Side-chain replacements in an antibody Fv modelled against a RelE/StbE toxin

The target was an addiction module toxin of the RelE/StbE family, from Pseudomonadota.

Target sequence: MKRLQWDDRALADLEDIATYLAADSPNAARRVVGDIRAVALLLETSPLFGRKTSKPLVRKLVLFRRPYILTYAVEGDEVRILSVIHQRRNRH

Starting Fv, numbered sequentially along each chain: VH: EVQLVESGGGLVKPGGSLKLSCAASGFLFELSYLSWVRQSPEKRLEWVATIIVFLELIYYPDSVKGRFTISRDNAKNTLYLQMSSLRSDDTAIYYCTRLILSRSYGTYWGQGTILTVSS VL: DIVVTQSPKFMSTSAGDRVSITCKARQDVSDYFNWYQQKPGQSPKLLIYRATNRFTGVPDRFTGSGSGTDFTLTISSVQSEDVADYFCQQYKNRRWTFGAGTKLELK

Modelled complex:
């Protein structure tokens, strides 16, 4: 079981997402941030769930039915959330 | 407008307990990064507790770990600091702070509430 | 936790002078570093964030520089309203430590 860690960039990304959504719906902001947190917690037991990237140890996970991509690294006994990206214009 | 208003300070004897409150407004409290910072009579600033509300993560320095408990009430937009086993060197102004890590970075501080621990 | 040492403790200067305050962190804190100003009877106010960025409303005579372990706050032309205490802060890994402070006065 890995220890879940959050980079400050990922915290900032979550704040941006929450602020954007809460302008119209505080409840939607709560639910989306909660879904992102829940998926991140699953990575403690299933760290290889996301797809590999070209960068060593870095994986991406597209959230089910949400326009967000969770980028994370698996290093030793840690899973470190690096960023949370909104799919805005250029999906690859 | 971000506002943070601390209350609950006072005079307490060594070994006593006190609970501080911080009423918050102007932001989504449930999705915030909040801390308590104290300033001694010698003007030294010391971080004493953090809660990242939206991740339910809590941190303390060793100086207060086991004696202080940070908590919150989301419905009341209120942050708390429960302090126990108080010592004279806990005497300080206690500030409630909010940290914003995103593109509009900032730290916001209340006016503080005074705790005095003396016999 | 990461010890931060701040110098000088006290500074007496003349209006219009250039002054610098330094902080050293015992470990690399990247750019997770802030500077605060505190006037008597007030709470600390953010001046510089992420080592080099002026916060909203801060005059351009205040400049932050450095990264890693060595950080400097420079006031290019000290004015009477700059009489205050100044503190630095590292916040890497969400565990905050502050410098001991610098009291700036005018002669």
């Amino acid at each position: 079981m890995k220890r879940l860690q959050w980079d400050d960039r990922a915290l900032a990304d979550l704040e941006d997402i929450a602020t954007y959504l809460a302008a119209d719906s505080p409840n939607a902001a709560r639910r989306v941030v909660g879904d992102i947190r829940a998926v991140a917690l699953l990575l403690e037991t299933s760290p290889l769930f996301g797809r590999k990237t070209s960068k060593p140890l870095v994986r991406k996970l597209v959230l089910f039915r949400r326009p967000y991509i969770l980028t994370y690294a698996v290093e030793g006994d840690e899973v470190r959330i690096l960023s949370v990206i909104h799919q805005r214009r250029n999906r690859h | 407008e971000v506002q943070l208003v601390e209350s609950g300070g006072g005079l307490v004897k060594p070994g006593g307990s006190l609970k501080l409150s911080c009423a918050a407004s102007g932001f989504l409290f449930e999705l915030s990064y909040l801390s308590w910072v104290r300033q001694s009579p010698e003007k030294r600033l010391e971080w004493v507790a953090t809660i990242i509300v939206f991740l339910e993560l809590i941190y303390y320095p060793d100086s207060v770990k086991g004696r202080f408990t940070i908590s919150r009430d989301n419905a009341k937009n209120t942050l708390y600091l429960q302090m126990s086993s108080l010592r004279s060197d806990d005497t300080a102004i206690y500030y409630c702070t909010r940290l914003i890590l995103s593109r509009s970075y900032g730290t916001y501080w209340g006016q503080g509430t005074i705790l005095t621990v003396s016999s | 936790d990461i010890v931060v040492t701040q110098s000088p403790k006290f500074m007496s200067t003349s209006a219009g002078d250039r002054v610098s305050i330094t902080c050293k962190a015992r470990q690399d804190v990247s750019d997770y570093f802030n500077w605060y100003q505190q006037k008597p009877g007030q709470s600390p106010k953010l001046l510089i964030y992420r080592a080099t960025n002026r916060f909203t409303g801060v005059p351009d005579r205040f400049t932050g520089s450095g990264s890693g372990t060595d950080f400097t706050l420079t006031i290019s032309s000290v004015q009477s309203e700059d009489v205050a205490d100044y503190f630095c802060q590292q916040y890497k890994n969400r565990r905050w430590t502050f410098g001991a402070g610098t009291k700036l006065e005018l002669k």

All structures were computed, and every effect on binding described here is a prediction rather than a laboratory measurement.

The first mutant carried VH p.Leu55Trp, in CDR-H2, and its modelled interaction was much weaker than that of the starting design, the initial reference. Leu55 had rested against target Trp6, Leu11 and Arg37 and formed a backbone hydrogen bond to Arg37. Tryptophan still reached Trp6 and Arg37 and added target Leu14 and Ile36, but gave up Leu11 and the hydrogen bond. Nearby, VH Phe54 lost target Leu14, while VH Tyr33 gained contacts with target Leu11 and Glu15. The large indole probably fitted only by disturbing the loop, at a cost the new contacts did not repay.

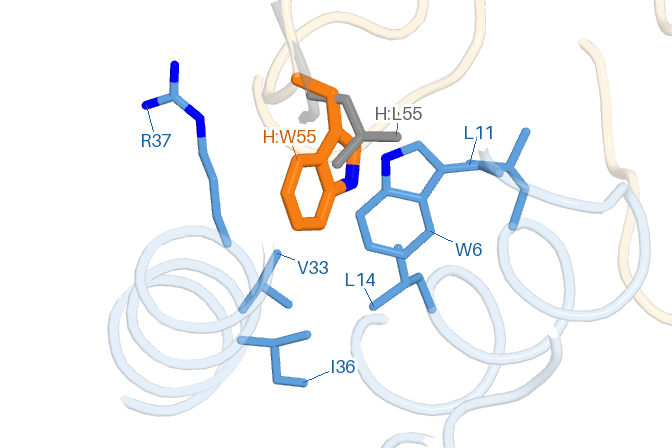
VH p.Leu55Trp with target Trp6, Leu11, Leu14, Val33, Ile36 and Arg37; close-ups show the old side chain in gray, the new one in orange and target residues in blue. Each close-up shows one of several predicted models, with close polar atoms joined by dashes; the text counts only contacts that most of the models share.

In CDR-H1, VH p.Leu31Asn weakened the modelled interaction. Leucine had covered Ala18, Ala29 and Val33, a nonpolar patch on the target's helices, whereas asparagine touched only Ala18. An amide is poorly suited to a surface that offers no side-chain hydrogen-bond partners, and the reduced coverage was the likely cause. A new contact between VH Leu55 and target Leu14 did not make up for it.

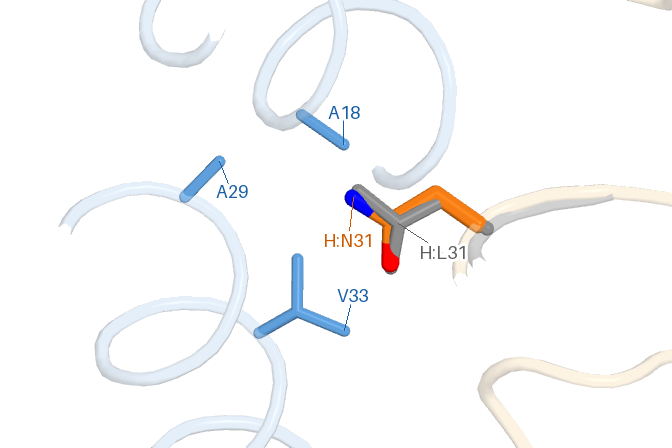
VH p.Leu31Asn beside target Ala18, Ala29 and Val33.

With VH p.Phe54Asp, in CDR-H2, the modelled interaction became far weaker. The phenyl ring had lain on target Leu11, Leu14 and Val33. Aspartate kept none of these contacts and made only a backbone hydrogen bond to target Arg37, while neighbouring VH Leu55 lost its own bond to that residue and its contact with target Leu11. Despite small gains elsewhere, a short, charged side chain appeared unable to replace a ring on this hydrophobic surface.

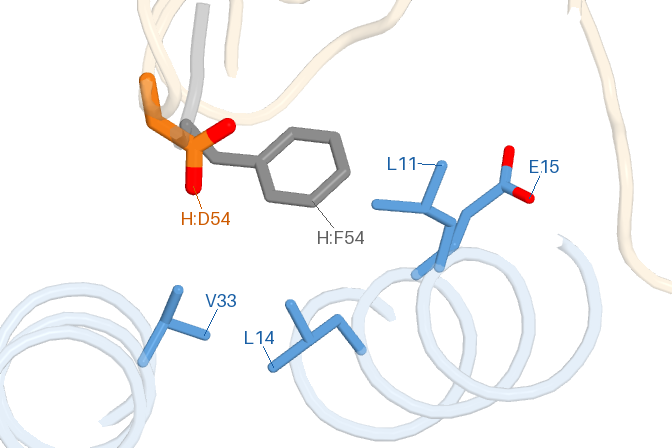
VH p.Phe54Asp with target Leu11, Leu14, Glu15 and Val33.

The replacement VH p.Tyr33Glu, in CDR-H1, gave a weaker modelled interaction. Tyrosine had only grazed target Leu11, but glutamate brought a negative charge close to target Glu15. The surrounding contacts also shifted, with VH Leu55 and Leu101 both leaving target Leu11. Repulsion may have contributed, although removal of a ring that supported the neighbouring loops was also a possible cause.

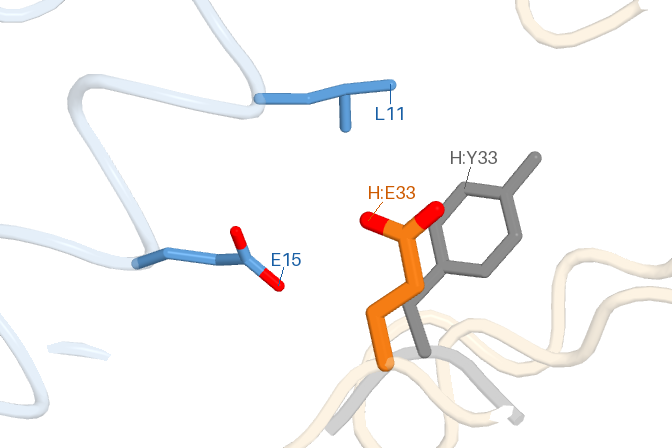
VH p.Tyr33Glu near target Leu11 and Glu15.

Next came VH p.Arg103Asn, in CDR-H3, which left the modelled interaction essentially unchanged. Arginine had made marginal contact with target Asp16, and asparagine had no consistent partner. The positive charge evidently contributed little in this setting. VH Leu55 again lost target Leu11 and its hydrogen bond to target Arg37 as other contacts formed, so those two losses did not always signal a penalty.

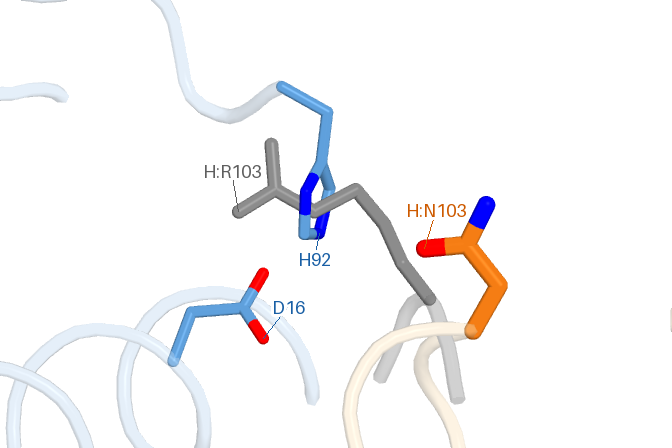
VH p.Arg103Asn with target Asp16 and His92.

The modelled interaction of the VH p.Leu55Phe mutant was weaker than that of the reference. Phenylalanine kept leucine's contacts with target Trp6 and Arg37 and exchanged Leu11 for Leu14 and Val33, but lacked the backbone hydrogen bond. As with tryptophan, VH Phe54 was parted from target Leu14 and VH Tyr33 picked up contacts. Both aromatic replacements thus seemed to compete with the adjacent ring for the same surface, and the smaller one carried the smaller penalty.

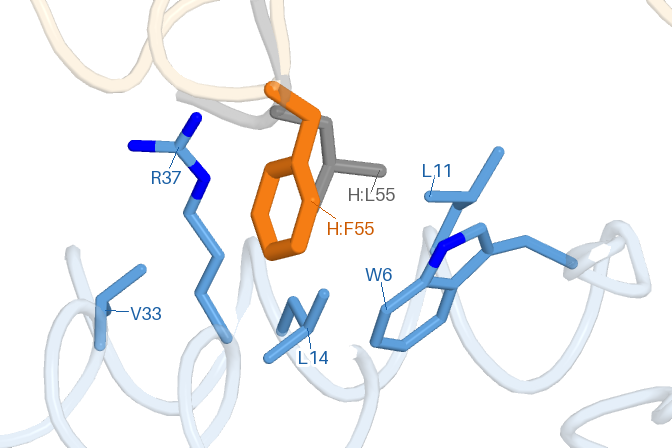
VH p.Leu55Phe among target Trp6, Leu11, Leu14, Val33 and Arg37.

At the same position, VH p.Leu55Glu also made the modelled interaction weaker. A carboxylate might have paired with target Arg37, but glutamate held no stable contact with the target, and VH Phe54 took over the packing against target Trp6 and Arg37. Taken together, the three replacements suggested that this site needed a side chain that was both nonpolar and moderate in size. Leu55 was retained.

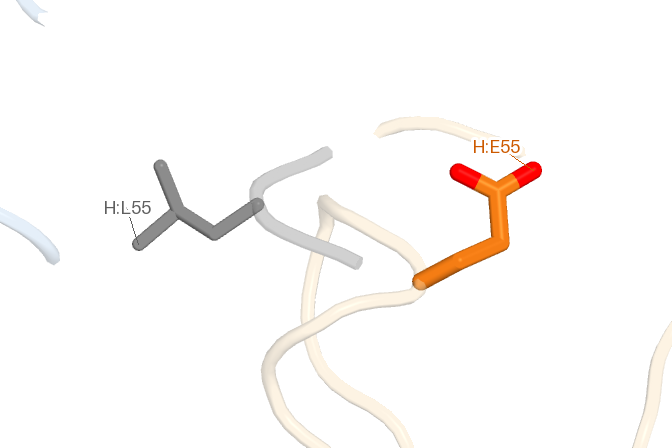
VH p.Leu55Glu, with the old binder superimposed on the new pose and no target residue near enough to be drawn.

In CDR-H3, VH p.Ile100Leu made no appreciable difference to the modelled interaction. Leucine packed against target Glu15, which isoleucine had only brushed. Elsewhere, gains by VH Leu28 and Tyr33 accompanied losses by VH Leu55. Moving the branch point of an aliphatic side chain apparently redistributed contacts without a net benefit, and the starting design remained the reference.

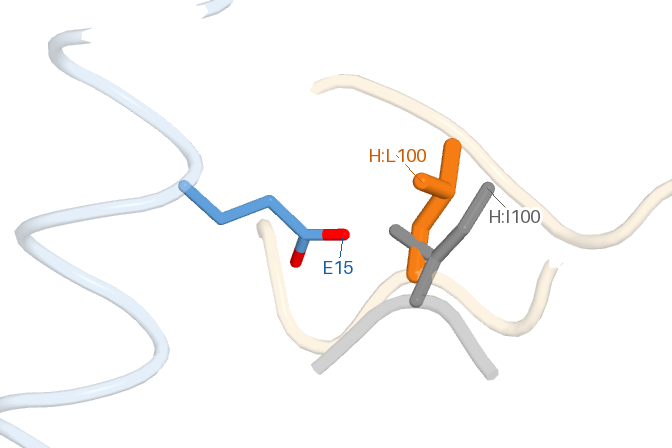
VH p.Ile100Leu next to target Glu15.

The mutant VH p.Phe54Tyr showed a stronger modelled interaction. Tyrosine preserved the ring's packing on target Leu14 and Val33, though not on Leu11. VH Leu55 shifted from target Leu11 to Leu14, and VH Leu28 met target Pro26. At the same time, VH Leu31 left target Ala18 and VH Ser102 lost its backbone hydrogen bond to target Glu15. The contrast with aspartate supported the need for a ring, but these mixed changes did not explain the advantage of the hydroxyl, which had no evident hydrogen-bond partner on the target in this model. The Tyr54 mutant became the reference.

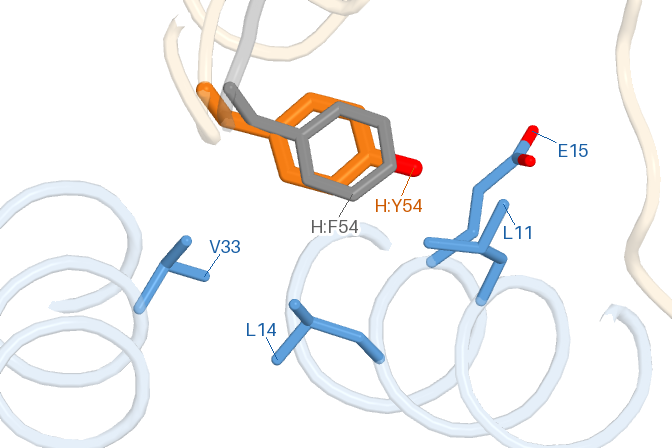
VH p.Phe54Tyr with target Leu11, Leu14, Glu15 and Val33.

On that background, VH p.Leu57Met, in CDR-H2, left the modelled interaction about as strong as before. The longer, more flexible methionine lay against target Trp6, on a strand that leucine had scarcely reached, and the backbone hydrogen bond from VH Ser102 to target Glu15 returned. Neither addition produced a clear gain, so the replacement was not kept.

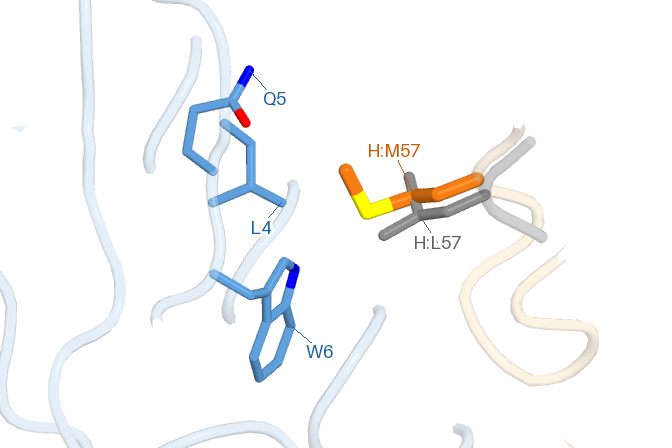
VH p.Leu57Met alongside target Leu4, Gln5 and Trp6.

Introducing VH p.Ser102Gly into CDR-H3 strengthened the modelled interaction. Serine had packed against target Glu15 and Asp16, whereas glycine only skimmed target Ala12 and Asp16. The gains lay with other residues: VH Tyr54 now packed on target Glu15 and formed a hydrogen bond to it, and VH Leu101 packed against it too. Removing the serine side chain plausibly gave the space or backbone freedom for these residues to close around the glutamate. This mutant, carrying VH p.Phe54Tyr + p.Ser102Gly, became the new reference.

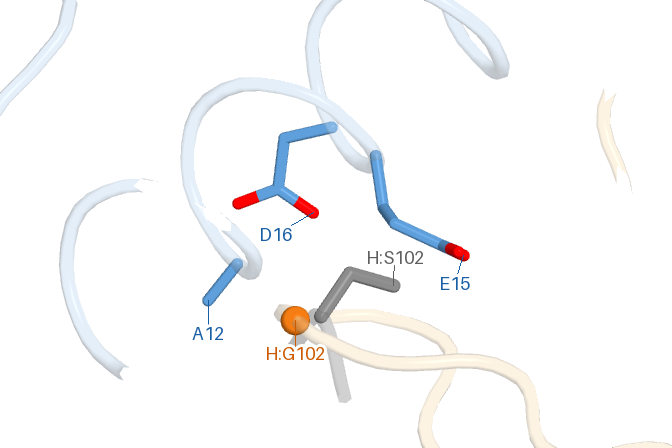
VH p.Ser102Gly with target Ala12, Glu15 and Asp16.

When VH p.Leu31Tyr was added, the modelled interaction weakened sharply. In the reference, leucine lay on target Ala29, Arg30 and Val33. Tyrosine contacted Ala18 and Ala29 and formed a hydrogen bond to the Arg30 backbone, but no longer covered Val33. VH Leu28 lost target Pro26, and although VH Arg98 gained a salt bridge to target Glu15, VH Tyr54 lost both of its interactions with that residue. The ring was probably too bulky for this patch. Since asparagine had also lost Val33, the site seemed to favor the size and nonpolar character of leucine.

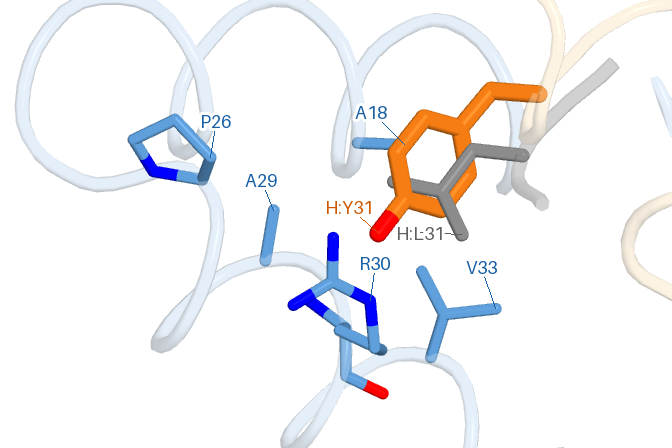
VH p.Leu31Tyr with target Ala18, Pro26, Ala29, Arg30 and Val33.

A weaker modelled interaction also followed VH p.Tyr33Arg. Arginine formed a salt bridge with target Glu15, which tyrosine had touched only lightly, while VH Leu55 lost target Leu14. Charges of both signs had now carried a penalty at VH position 33, so repulsion from Glu15 could not be a general explanation. Tyrosine may have helped to organize the loops, or a charge may have been costly to shield from water there; the contacts did not settle the matter.

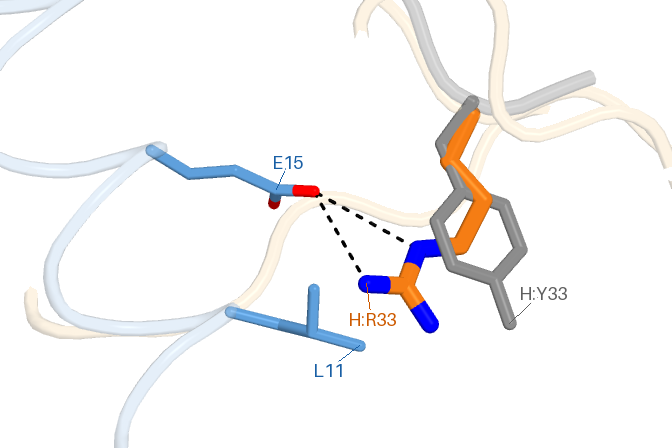
VH p.Tyr33Arg near target Leu11 and Glu15.

For VH p.Leu28Ile, in CDR-H1, the modelled interaction stayed much the same. Isoleucine preserved leucine's contact with target Pro26 and also reached Arg30, while elsewhere VH Arg103 came near the like charge of target Arg89. Either branched aliphatic residue appeared adequate against the proline, and the reference was unchanged.

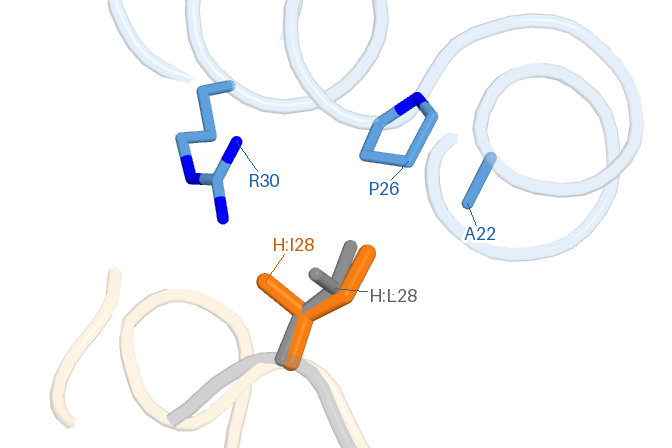
VH p.Leu28Ile with target Ala22, Pro26 and Arg30.

In CDR-L1, VL p.Tyr32Glu had little effect on the modelled interaction. Tyrosine had leaned on target Asp8, and glutamate put a second negative charge near that residue instead. Both the lost packing and the repulsion might have been expected to carry a cost. Their tolerance suggested a peripheral contact, perhaps screened by water. The replacement was not carried forward.

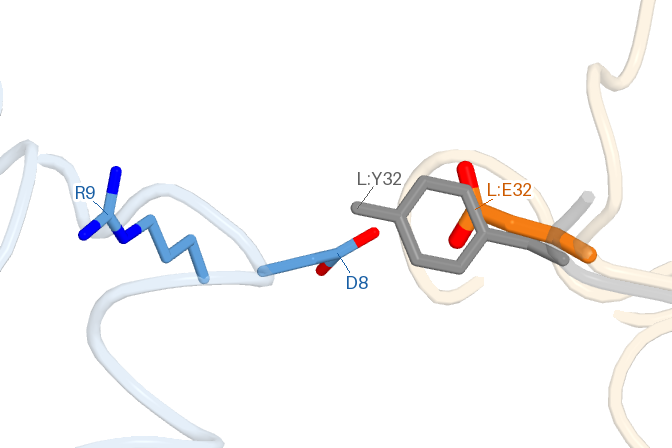
VL p.Tyr32Glu beside target Asp8 and Arg9.

The modelled interaction was likewise little altered by VL p.Arg94Gln, in CDR-L3. Arginine had formed a salt bridge with target Asp8, hydrogen-bonded to the backbone of target Trp6 and packed on target Leu11. Glutamine lost the bond to Trp6, but kept the Leu11 contact and substituted a neutral hydrogen bond for the salt bridge. A long polar side chain therefore seemed sufficient, with or without charge. Arg94 stayed in the reference.

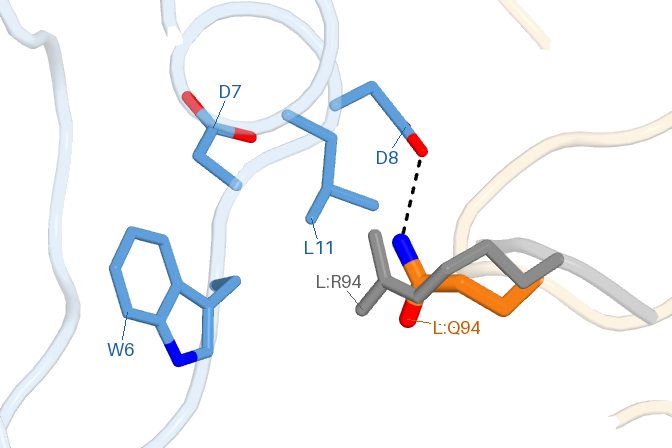
VL p.Arg94Gln with target Trp6, Asp7, Asp8 and Leu11.

With VH p.Leu99His, in CDR-H3, the modelled interaction became neither clearly stronger nor weaker. Both leucine and histidine made only glancing contact with target Glu15, and no other contacts changed. The imidazole probably lay too far away to make use of the carboxylate, and it was not adopted.

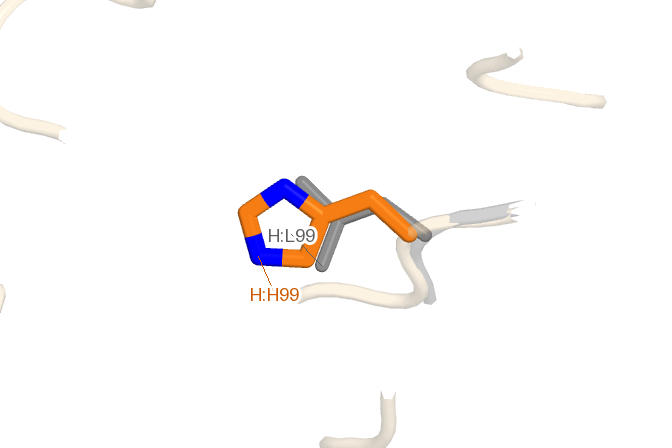
VH p.Leu99His, with no target residue close enough to be shown.

The best design overall was VH p.Phe54Tyr + p.Ser102Gly, with VL unchanged. Its modelled interaction was much stronger than that of the starting Fv, and its interface was predicted with confidence.

Final sequence: VH: EVQLVESGGGLVKPGGSLKLSCAASGFLFELSYLSWVRQSPEKRLEWVATIIVYLELIYYPDSVKGRFTISRDNAKNTLYLQMSSLRSDDTAIYYCTRLILGRSYGTYWGQGTILTVSS VL: DIVVTQSPKFMSTSAGDRVSITCKARQDVSDYFNWYQQKPGQSPKLLIYRATNRFTGVPDRFTGSGSGTDFTLTISSVQSEDVADYFCQQYKNRRWTFGAGTKLELK

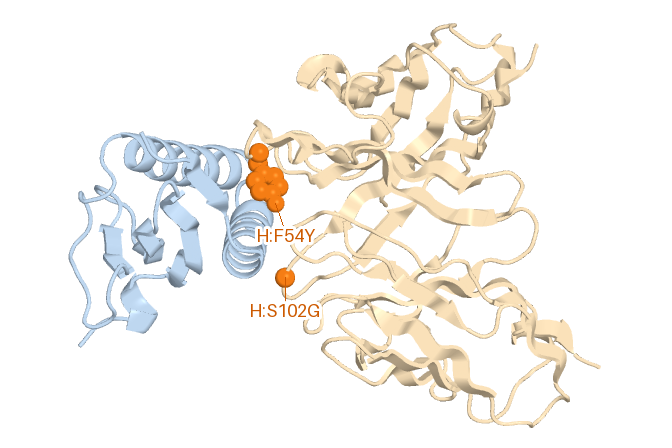
The whole final complex, with the target in pale blue, the binder in pale orange and the side chains that differ from the start as orange spheres.

Overall, the predictions favored well-fitted nonpolar side chains on the target's helical face, carried mainly by VH positions 31, 54 and 55. They preferred leucine at 31 over target Ala29 and Val33, an aromatic ring at 54 over target Leu14 and Val33, and leucine at 55 between target Trp6, Leu14 and Arg37. Tyrosine was the best residue tried at 54. Glycine at VH 102 was favored as well, apparently because it let VH Tyr54 and Leu101 close on target Glu15.

Around this core, VH Glu30 and Glu56 formed salt bridges with target Arg30 and Arg37, respectively, and VH Leu101 covered target Leu11 and Ala12, although none of these three binder residues was varied. VH positions 28, 57, 99, 100 and 103 and the VL contacts with target Asp8 tolerated the replacements tried, without clear gain. The predictions argued against aromatic bulk at VH 31 or 55, small polar or acidic side chains on the hydrophobic patch, and a charge of either sign in place of VH Tyr33, even one that formed a salt bridge.